Minibinder design against a ChrR-like cupin domain

The target, a ChrR-like cupin domain-containing protein from Thermoactinomycetaceae: MNKPYVIRHSERDHIPMGHGVKISYLRKCADDYSILLQMDAQGQFPVHHDIGGKEIFVIDGEITVGKEKLNRGDYYYLPLGTNSPVTTSTGCTLLISSMKSM

The starting design, an 87-residue minibinder: SREERLRRVREIADEAESPEELYEGLYDYLMSYARERVNIEENILVRIALDIFISWGENNMGSDDPEAYKANLSDIAEAALDVVARQ

The two are predicted to dock like this:
Amino acid sequence: MNKPYVIRHSERDHIPMGHGVKISYLRKCADDYSILLQMDAQGQFPVHHDIGGKEIFVIDGEITVGKEKLNRGDYYYLPLGTNSPVTTSTGCTLLISSMKSM
Amino acid sequence: SREERLRRVREIADEAESPEELYEGLYDYLMSYARERVNIEENILVRIALDIFISWGENNMGSDDPEAYKANLSDIAEAALDVVARQ
Repeated sequence: MNKPYVIRHSERDHIPMGHGVKISYLRKCADDYSILLQMDAQGQFPVHHDIGGKEIFVIDGEITVGKEKLNRGDYYYLPLGTNSPVTTSTGCTLLISSMKSM
Repeated sequence: SREERLRRVREIADEAESPEELYEGLYDYLMSYARERVNIEENILVRIALDIFISWGENNMGSDDPEAYKANLSDIAEAALDVVARQ
């Protein structure tokens, strides 16, 4: 569906994925998606997905991707075929988008 | 049911004699469960849950704490099964 929509904070699912990771599904269009990812302190998340490139935006907390440390407001781009685990010492909230054309 | 899934994960974990056996047993059960219930290629949440299991399981198999590996991998498998069941 190509219509605007809203997902209110109070309406979000928080789907446990194990190991202190929770995901809220925001957008799905064919193979593309956007999720909100929450991760507990000292957590890690594999950012390995063959379908498309990924955008990571730090909403809250701090993360490390490869050798880069990212804080609230920072943006990271992962091209198709790149595997860079995300770790956090503080816990974090991230917006992650995946797009086949990236 | 969820009780059945949890019991099956515990059985696999109790019977495994190595981290490799544990990983393979949980992988086989998880994949069988998912294939019977969803089209994995069309379900992004299931794909993400499976990717977390596979990546964590493979990257942490050489851990120097095999009991922590068992506990964490079982927890991830249970969460992945729950994701599949909700679809």

The site spanned several target strands and their adjoining loops. Binder helix 3 lay across it, with Ile44, Leu45 and Ile48 around target Tyr25, Lys28 and Tyr33, and Ile52 against target Met17, Phe45 and Pro46. Binder helix 4 met target Met17 and His19. All structures and binding outcomes here were computed rather than measured in the lab.

The first step altered the binder by Arg47Met+Asp51Tyr+Asp75Ser, and its predicted grip loosened greatly. On helix 3, Arg47 and Asp51 had only grazed target Ile51 and His48, respectively, while Asp75 on helix 4 had hydrogen-bonded to the backbone of target His19. The variant could not be placed reliably on the target, and the loss could not be assigned to any one mutation.

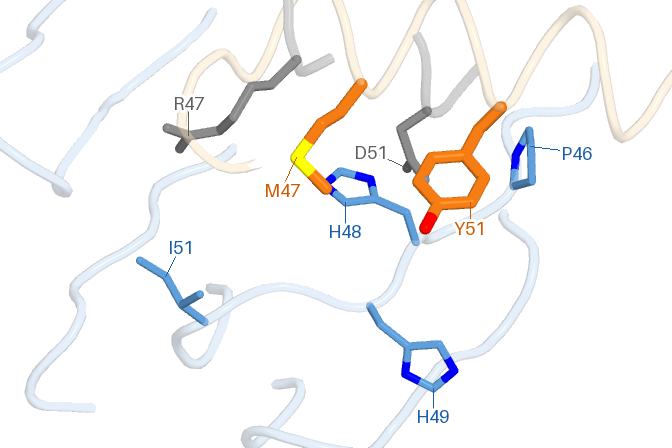
Asp51Tyr and Arg47Met, with old side chains in gray, new ones in orange, and target Pro46, His48, His49 and Ile51 in blue. Throughout, dashed lines are the polar contacts of just the one model drawn; some don't hold up in repeat predictions, and the text doesn't count them.

The variant Asn43Asp+Leu45Phe+Asn72Gln had a predicted affinity similar to that of the starting design. Binder Phe45 kept the leucine's contacts with target Ile15 and Tyr25 and extended to Ile23 and Ser24. Loop residue 43 lost its faint contact with target Lys28, and residue 72 now only brushed target His19. The broader aromatic contact brought no net gain in this combination, which was set aside.

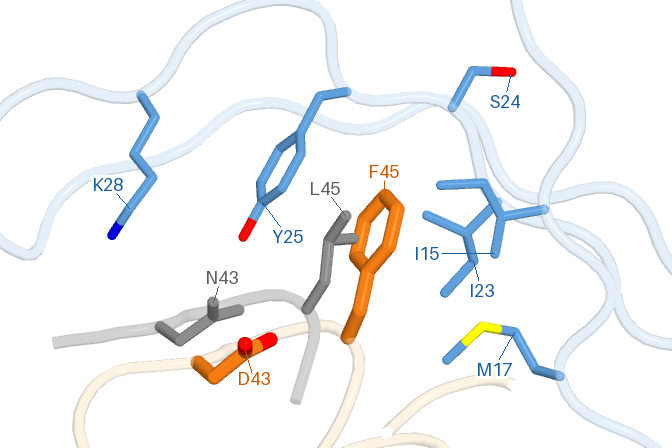
Leu45Phe and Asn43Asp beside target Ile15, Ile23, Ser24, Tyr25 and Lys28.

Relative to the starting design, Ile76Met made the modelled interaction neither stronger nor weaker. Either side chain at this helix 4 position rested against target His19, as suits an exchange of similarly sized hydrophobic residues. Elsewhere, packing gained on target Ile23 and Val21 came with packing lost on Lys28, Tyr33 and His19. Ile76 stayed.

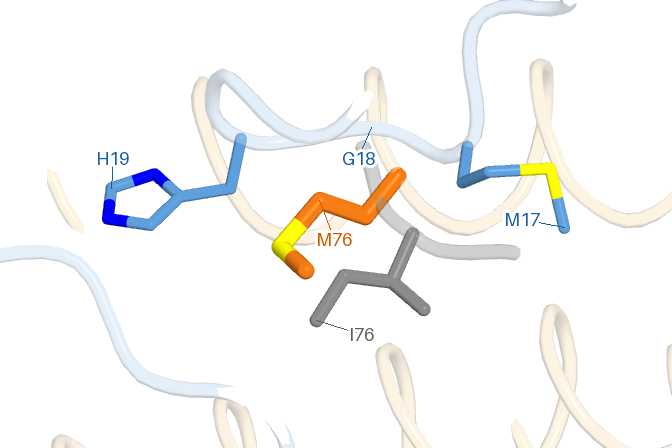
Ile76Met with target Met17, Gly18 and His19.

Ile44Asn was predicted to leave the binder about equally potent at binding. At the start of helix 3, isoleucine had touched target Tyr25, Lys28 and Tyr33. Asparagine kept the Tyr33 contact and hydrogen-bonded to the backbone of target Ala30, suggesting that a polar interaction could replace some hydrophobic packing here. It was not adopted.

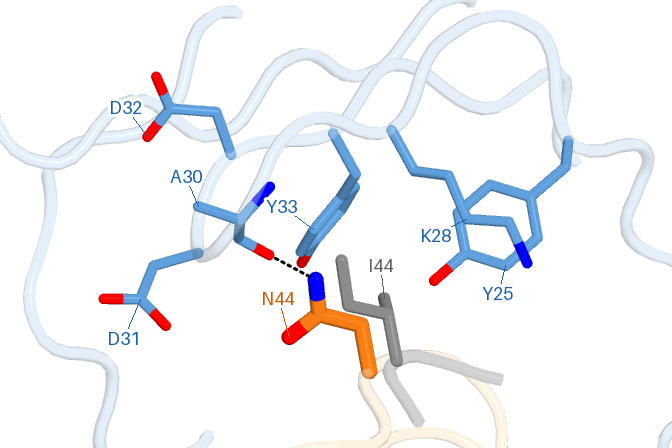
Ile44Asn among target Tyr25, Lys28, Ala30 and Tyr33.

The binder was next altered by Ile44Asp, which loosened its predicted grip. No dependable bound structure emerged to compare with the isoleucine's packing. Aspartate is nearly the same shape as the tolerated asparagine, so charge was the likely problem, perhaps through repulsion from nearby target Asp31 and Asp32.

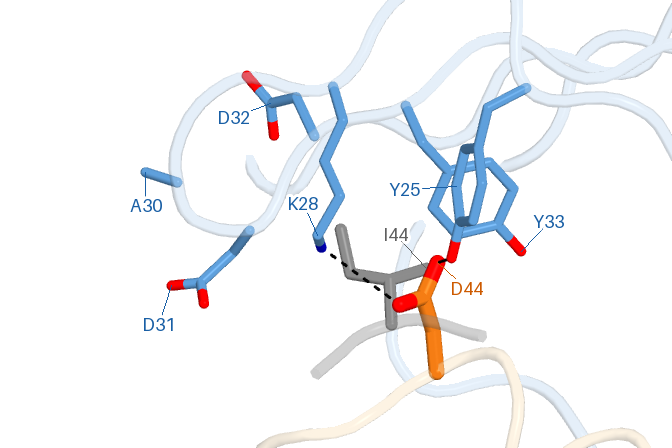
Ile44Asp near target Lys28, Asp31, Asp32 and Tyr33.

For Asn72Met, computed affinity was similar to that of the starting design. Asparagine had leaned on target His19 from helix 4, whereas methionine found no lasting partner. Although some packing shifted elsewhere, the result suggested that this position contributed little. Asn72 was retained.

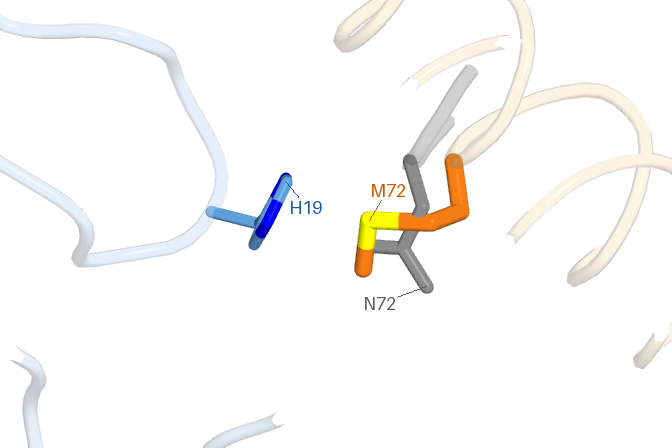
Asn72Met and target His19.

Compared with the starting design, Ala49Glu+Ile52Val+Ala79Leu made the predicted interaction far weaker. Binder Ala49 had skimmed target Met17, Ala79 had rested on it, and Ile52 had spanned Met17, Phe45 and Pro46. The variant had no convincing placement. A charge beside this hydrophobic patch, a shorter side chain at 52 or crowding at 79 could each have been responsible.

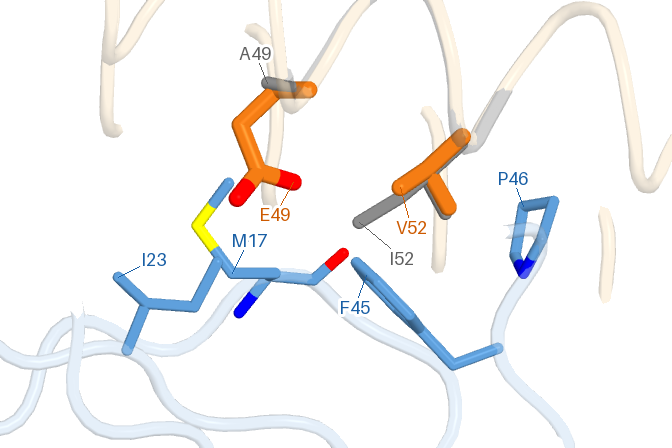
Ile52Val and Ala49Glu, laid onto the earlier design's pose, with target Met17, Ile23, Phe45 and Pro46.

Ile44Pro was expected to render the binder much less potent at binding. Where isoleucine had sat against target Tyr25, Lys28 and Tyr33, no contacts could now be assigned with confidence. Since asparagine had been tolerated, losing isoleucine alone seemed an insufficient explanation. Proline often fits at the start of a helix, but its rigid ring may have disturbed this particular junction.

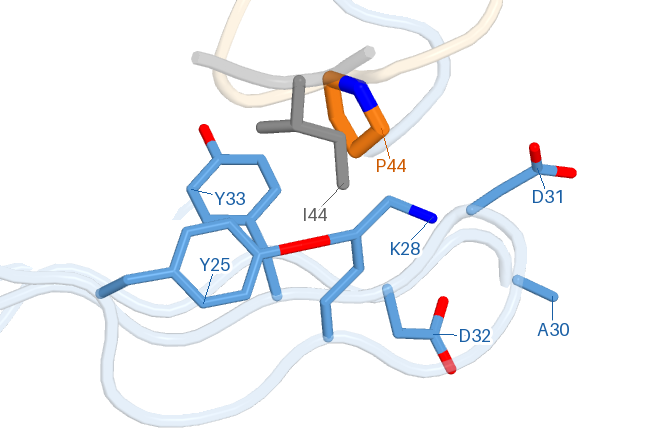
Ile44Pro with target Tyr25, Lys28, Ala30 and Tyr33.

Altering the binder by Arg47Tyr loosened its modelled grip sharply and left its position on the target uncertain. The arginine's glancing contact with target Ile51 did not explain so large an effect. Its positive charge may have mattered near target Asp50, which would also fit the earlier loss in the variant containing Arg47Met.

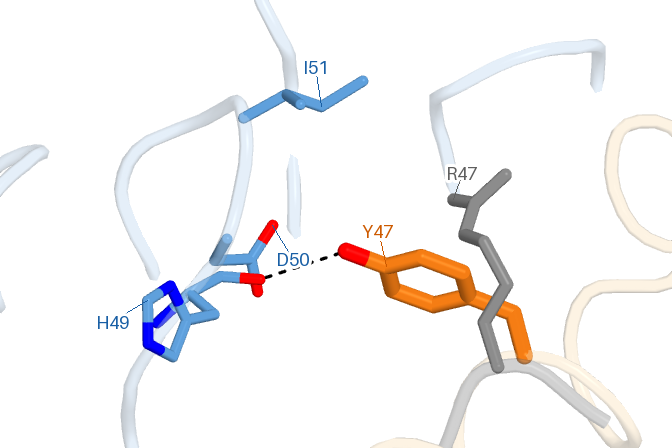
Arg47Tyr beside target His49, Asp50 and Ile51.

The Leu45Glu variant had far higher predicted affinity than the starting design. Leucine, early in helix 3, had lain against target Ile15 and Tyr25. Glutamate gave up Ile15, kept Tyr25 and formed a salt bridge with target Lys28. Binder Ile48 also gained contact with target Tyr25, and binder Trp56 with target Gln44. Pairing with the lysine apparently suited this spot better than hydrophobic coverage, and the variant became the best design so far.

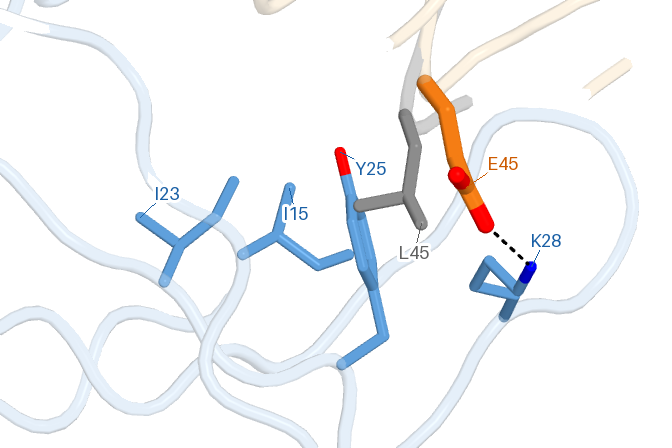
Leu45Glu with target Ile15, Ile23, Tyr25 and Lys28.

Relative to that design, Ile52Gly made the computed interaction much weaker, with no reliable bound arrangement. Glycine removed the side chain that had covered target Met17, Phe45 and Pro46, and it also tends to destabilize helices. Either effect could account for the loss, and the mutation was dropped.

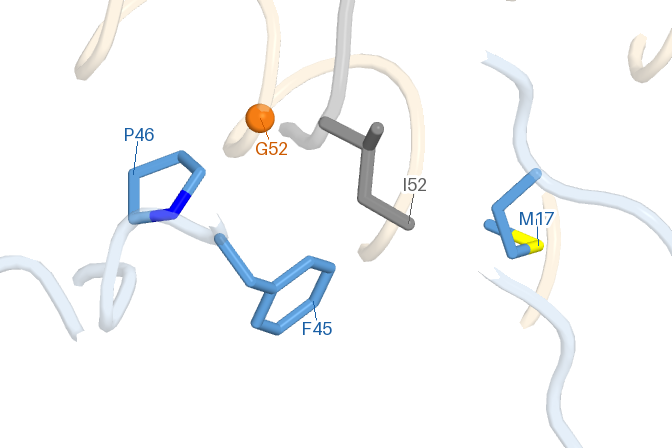
Ile52Gly facing target Met17, Phe45 and Pro46.

Ser55Phe+Trp56Tyr+Ala79Ser was predicted to make the binder more potent at binding than the best design so far. On helix 3, Ser55 had touched only target Pro46, while phenylalanine also reached Gln44 and Pro85; aromatic faces generally pack well against proline rings. Binder Tyr56 kept target His19 but lost Gln44. On helix 4, Ser79 preserved the contact with target Met17 and added a hydrogen bond to the backbone of Gly18. All three mutations were carried forward with Glu45, their separate contributions unresolved.

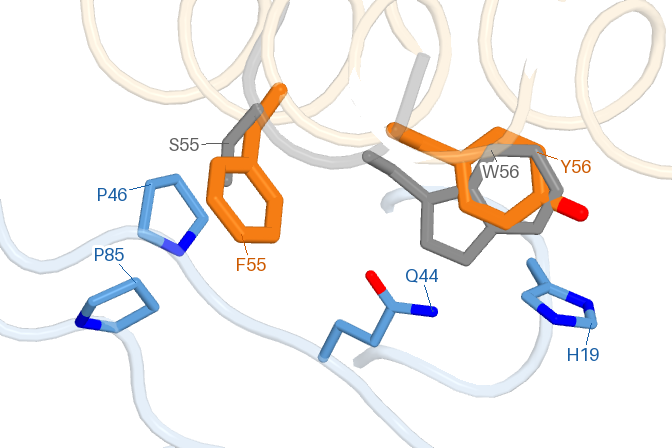
Ser55Phe and Trp56Tyr with target His19, Gln44, Pro46 and Pro85.

The binder was then altered by Ile52Tyr, and its predicted grip tightened. Tyrosine retained the contacts with target Met17, Phe45 and Pro46, added Val21 and hydrogen-bonded to the backbone of Gly18. Its ring probably filled the hydrophobic patch more fully while offering a hydroxyl to the polar edge. Binder Phe55 gained target Phe45 as Ile48 lost it, Tyr56 gained target Gln44, and Val83 left target Met17. This became the best design so far.

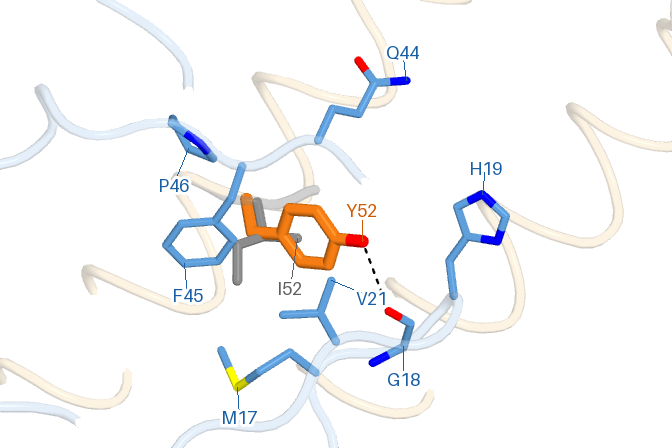
Ile52Tyr among target Met17, Gly18, Val21, Phe45 and Pro46.

With Asp51Gly, modelled affinity was similar to that of the best design so far. Aspartate on helix 3 had rested against target His49, whereas glycine merely brushed target Pro46. The His49 contact therefore seemed dispensable, but removing it offered no advantage and Asp51 stayed.

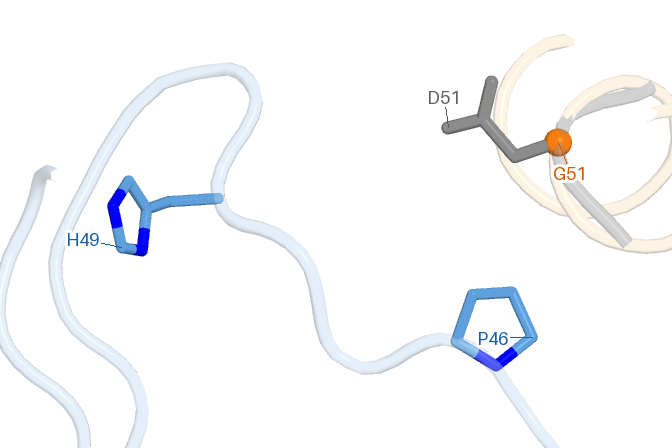
Asp51Gly near target Pro46 and His49.

Against the best design so far, Glu45Met+Phe55Ser+Tyr56Trp made the predicted interaction weaker. Binder Met45 still touched target Tyr25 and made a backbone hydrogen bond to it, but the salt bridge to Lys28 was gone. Binder Ser55 kept only target Pro46, losing Gln44, Phe45 and Pro85, while Trp56 had the same partners as tyrosine. The contacts pointed to positions 45 and 55 without separating their effects, and the variant was discarded.

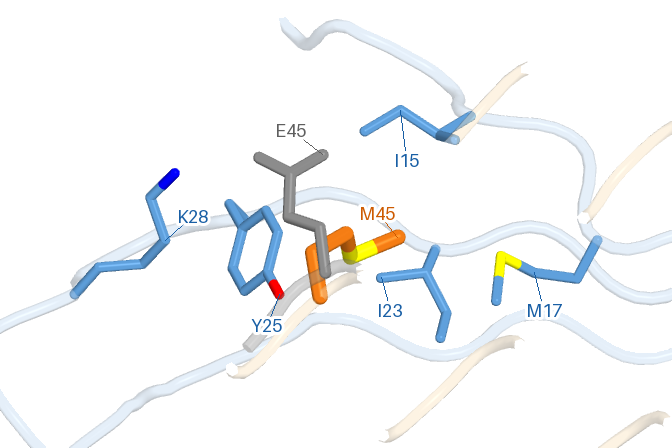
Glu45Met with target Ile15, Met17, Ile23, Tyr25 and Lys28.

Asn60Thr was expected to leave the binder about as potent at binding as the best design so far. Both small polar residues hydrogen-bonded from helix 3 to target Gln44, which probably explained the tolerance, although binder Tyr56 lost its contact with that glutamine. The mutation was not kept.

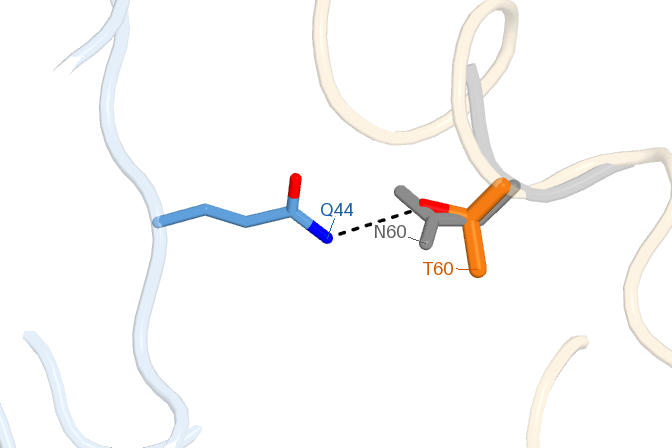
Asn60Thr and target Gln44.

The best design overall carried Leu45Glu+Ile52Tyr+Ser55Phe+Trp56Tyr+Ala79Ser. Its interface was modelled with confidence, and its predicted binding was far better than that of the starting design.

Its sequence: SREERLRRVREIADEAESPEELYEGLYDYLMSYARERVNIEENIEVRIALDYFIFYGENNMGSDDPEAYKANLSDIAESALDVVARQ

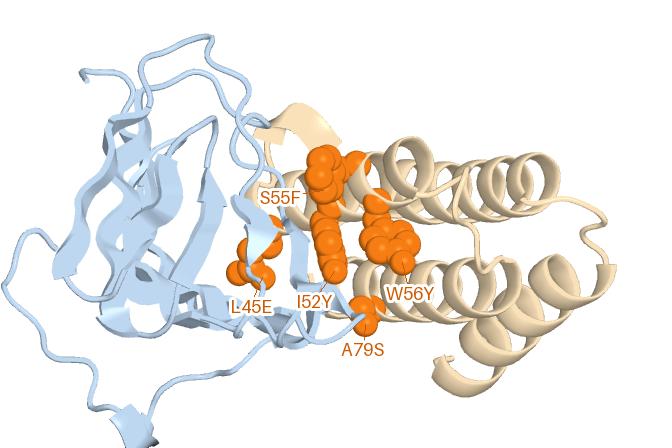
The whole final complex, with the target in pale blue, the binder in pale orange and side chains that differ from the start as orange spheres.

The predictions favored an interface carried by binder helix 3, with complementary charges near its start and aromatic residues farther along. The clearest single-mutation evidence supported glutamate at 45, paired with target Lys28, and tyrosine at 52, covering target Met17, Val21, Phe45 and Pro46 while bonding to the Gly18 backbone. Binder Arg47 also appeared worth preserving, and in the final model it formed salt bridges with target Asp31 and Asp50. Binder position 44 accepted isoleucine or neutral asparagine against target Tyr33, alongside Ile48, which was never varied.

Binder Phe55 against the target prolines, Tyr56 against target His19 and a small hydrogen-bonding Ser79 beside target Gly18 were favored as a group. Binder positions 51, 60, 72 and 76 each tolerated the single substitution tried. The predictions argued against aspartate or proline at 44, tyrosine at 47, glycine at 52, and giving up the salt bridge at 45 together with the aromatic ring at 55.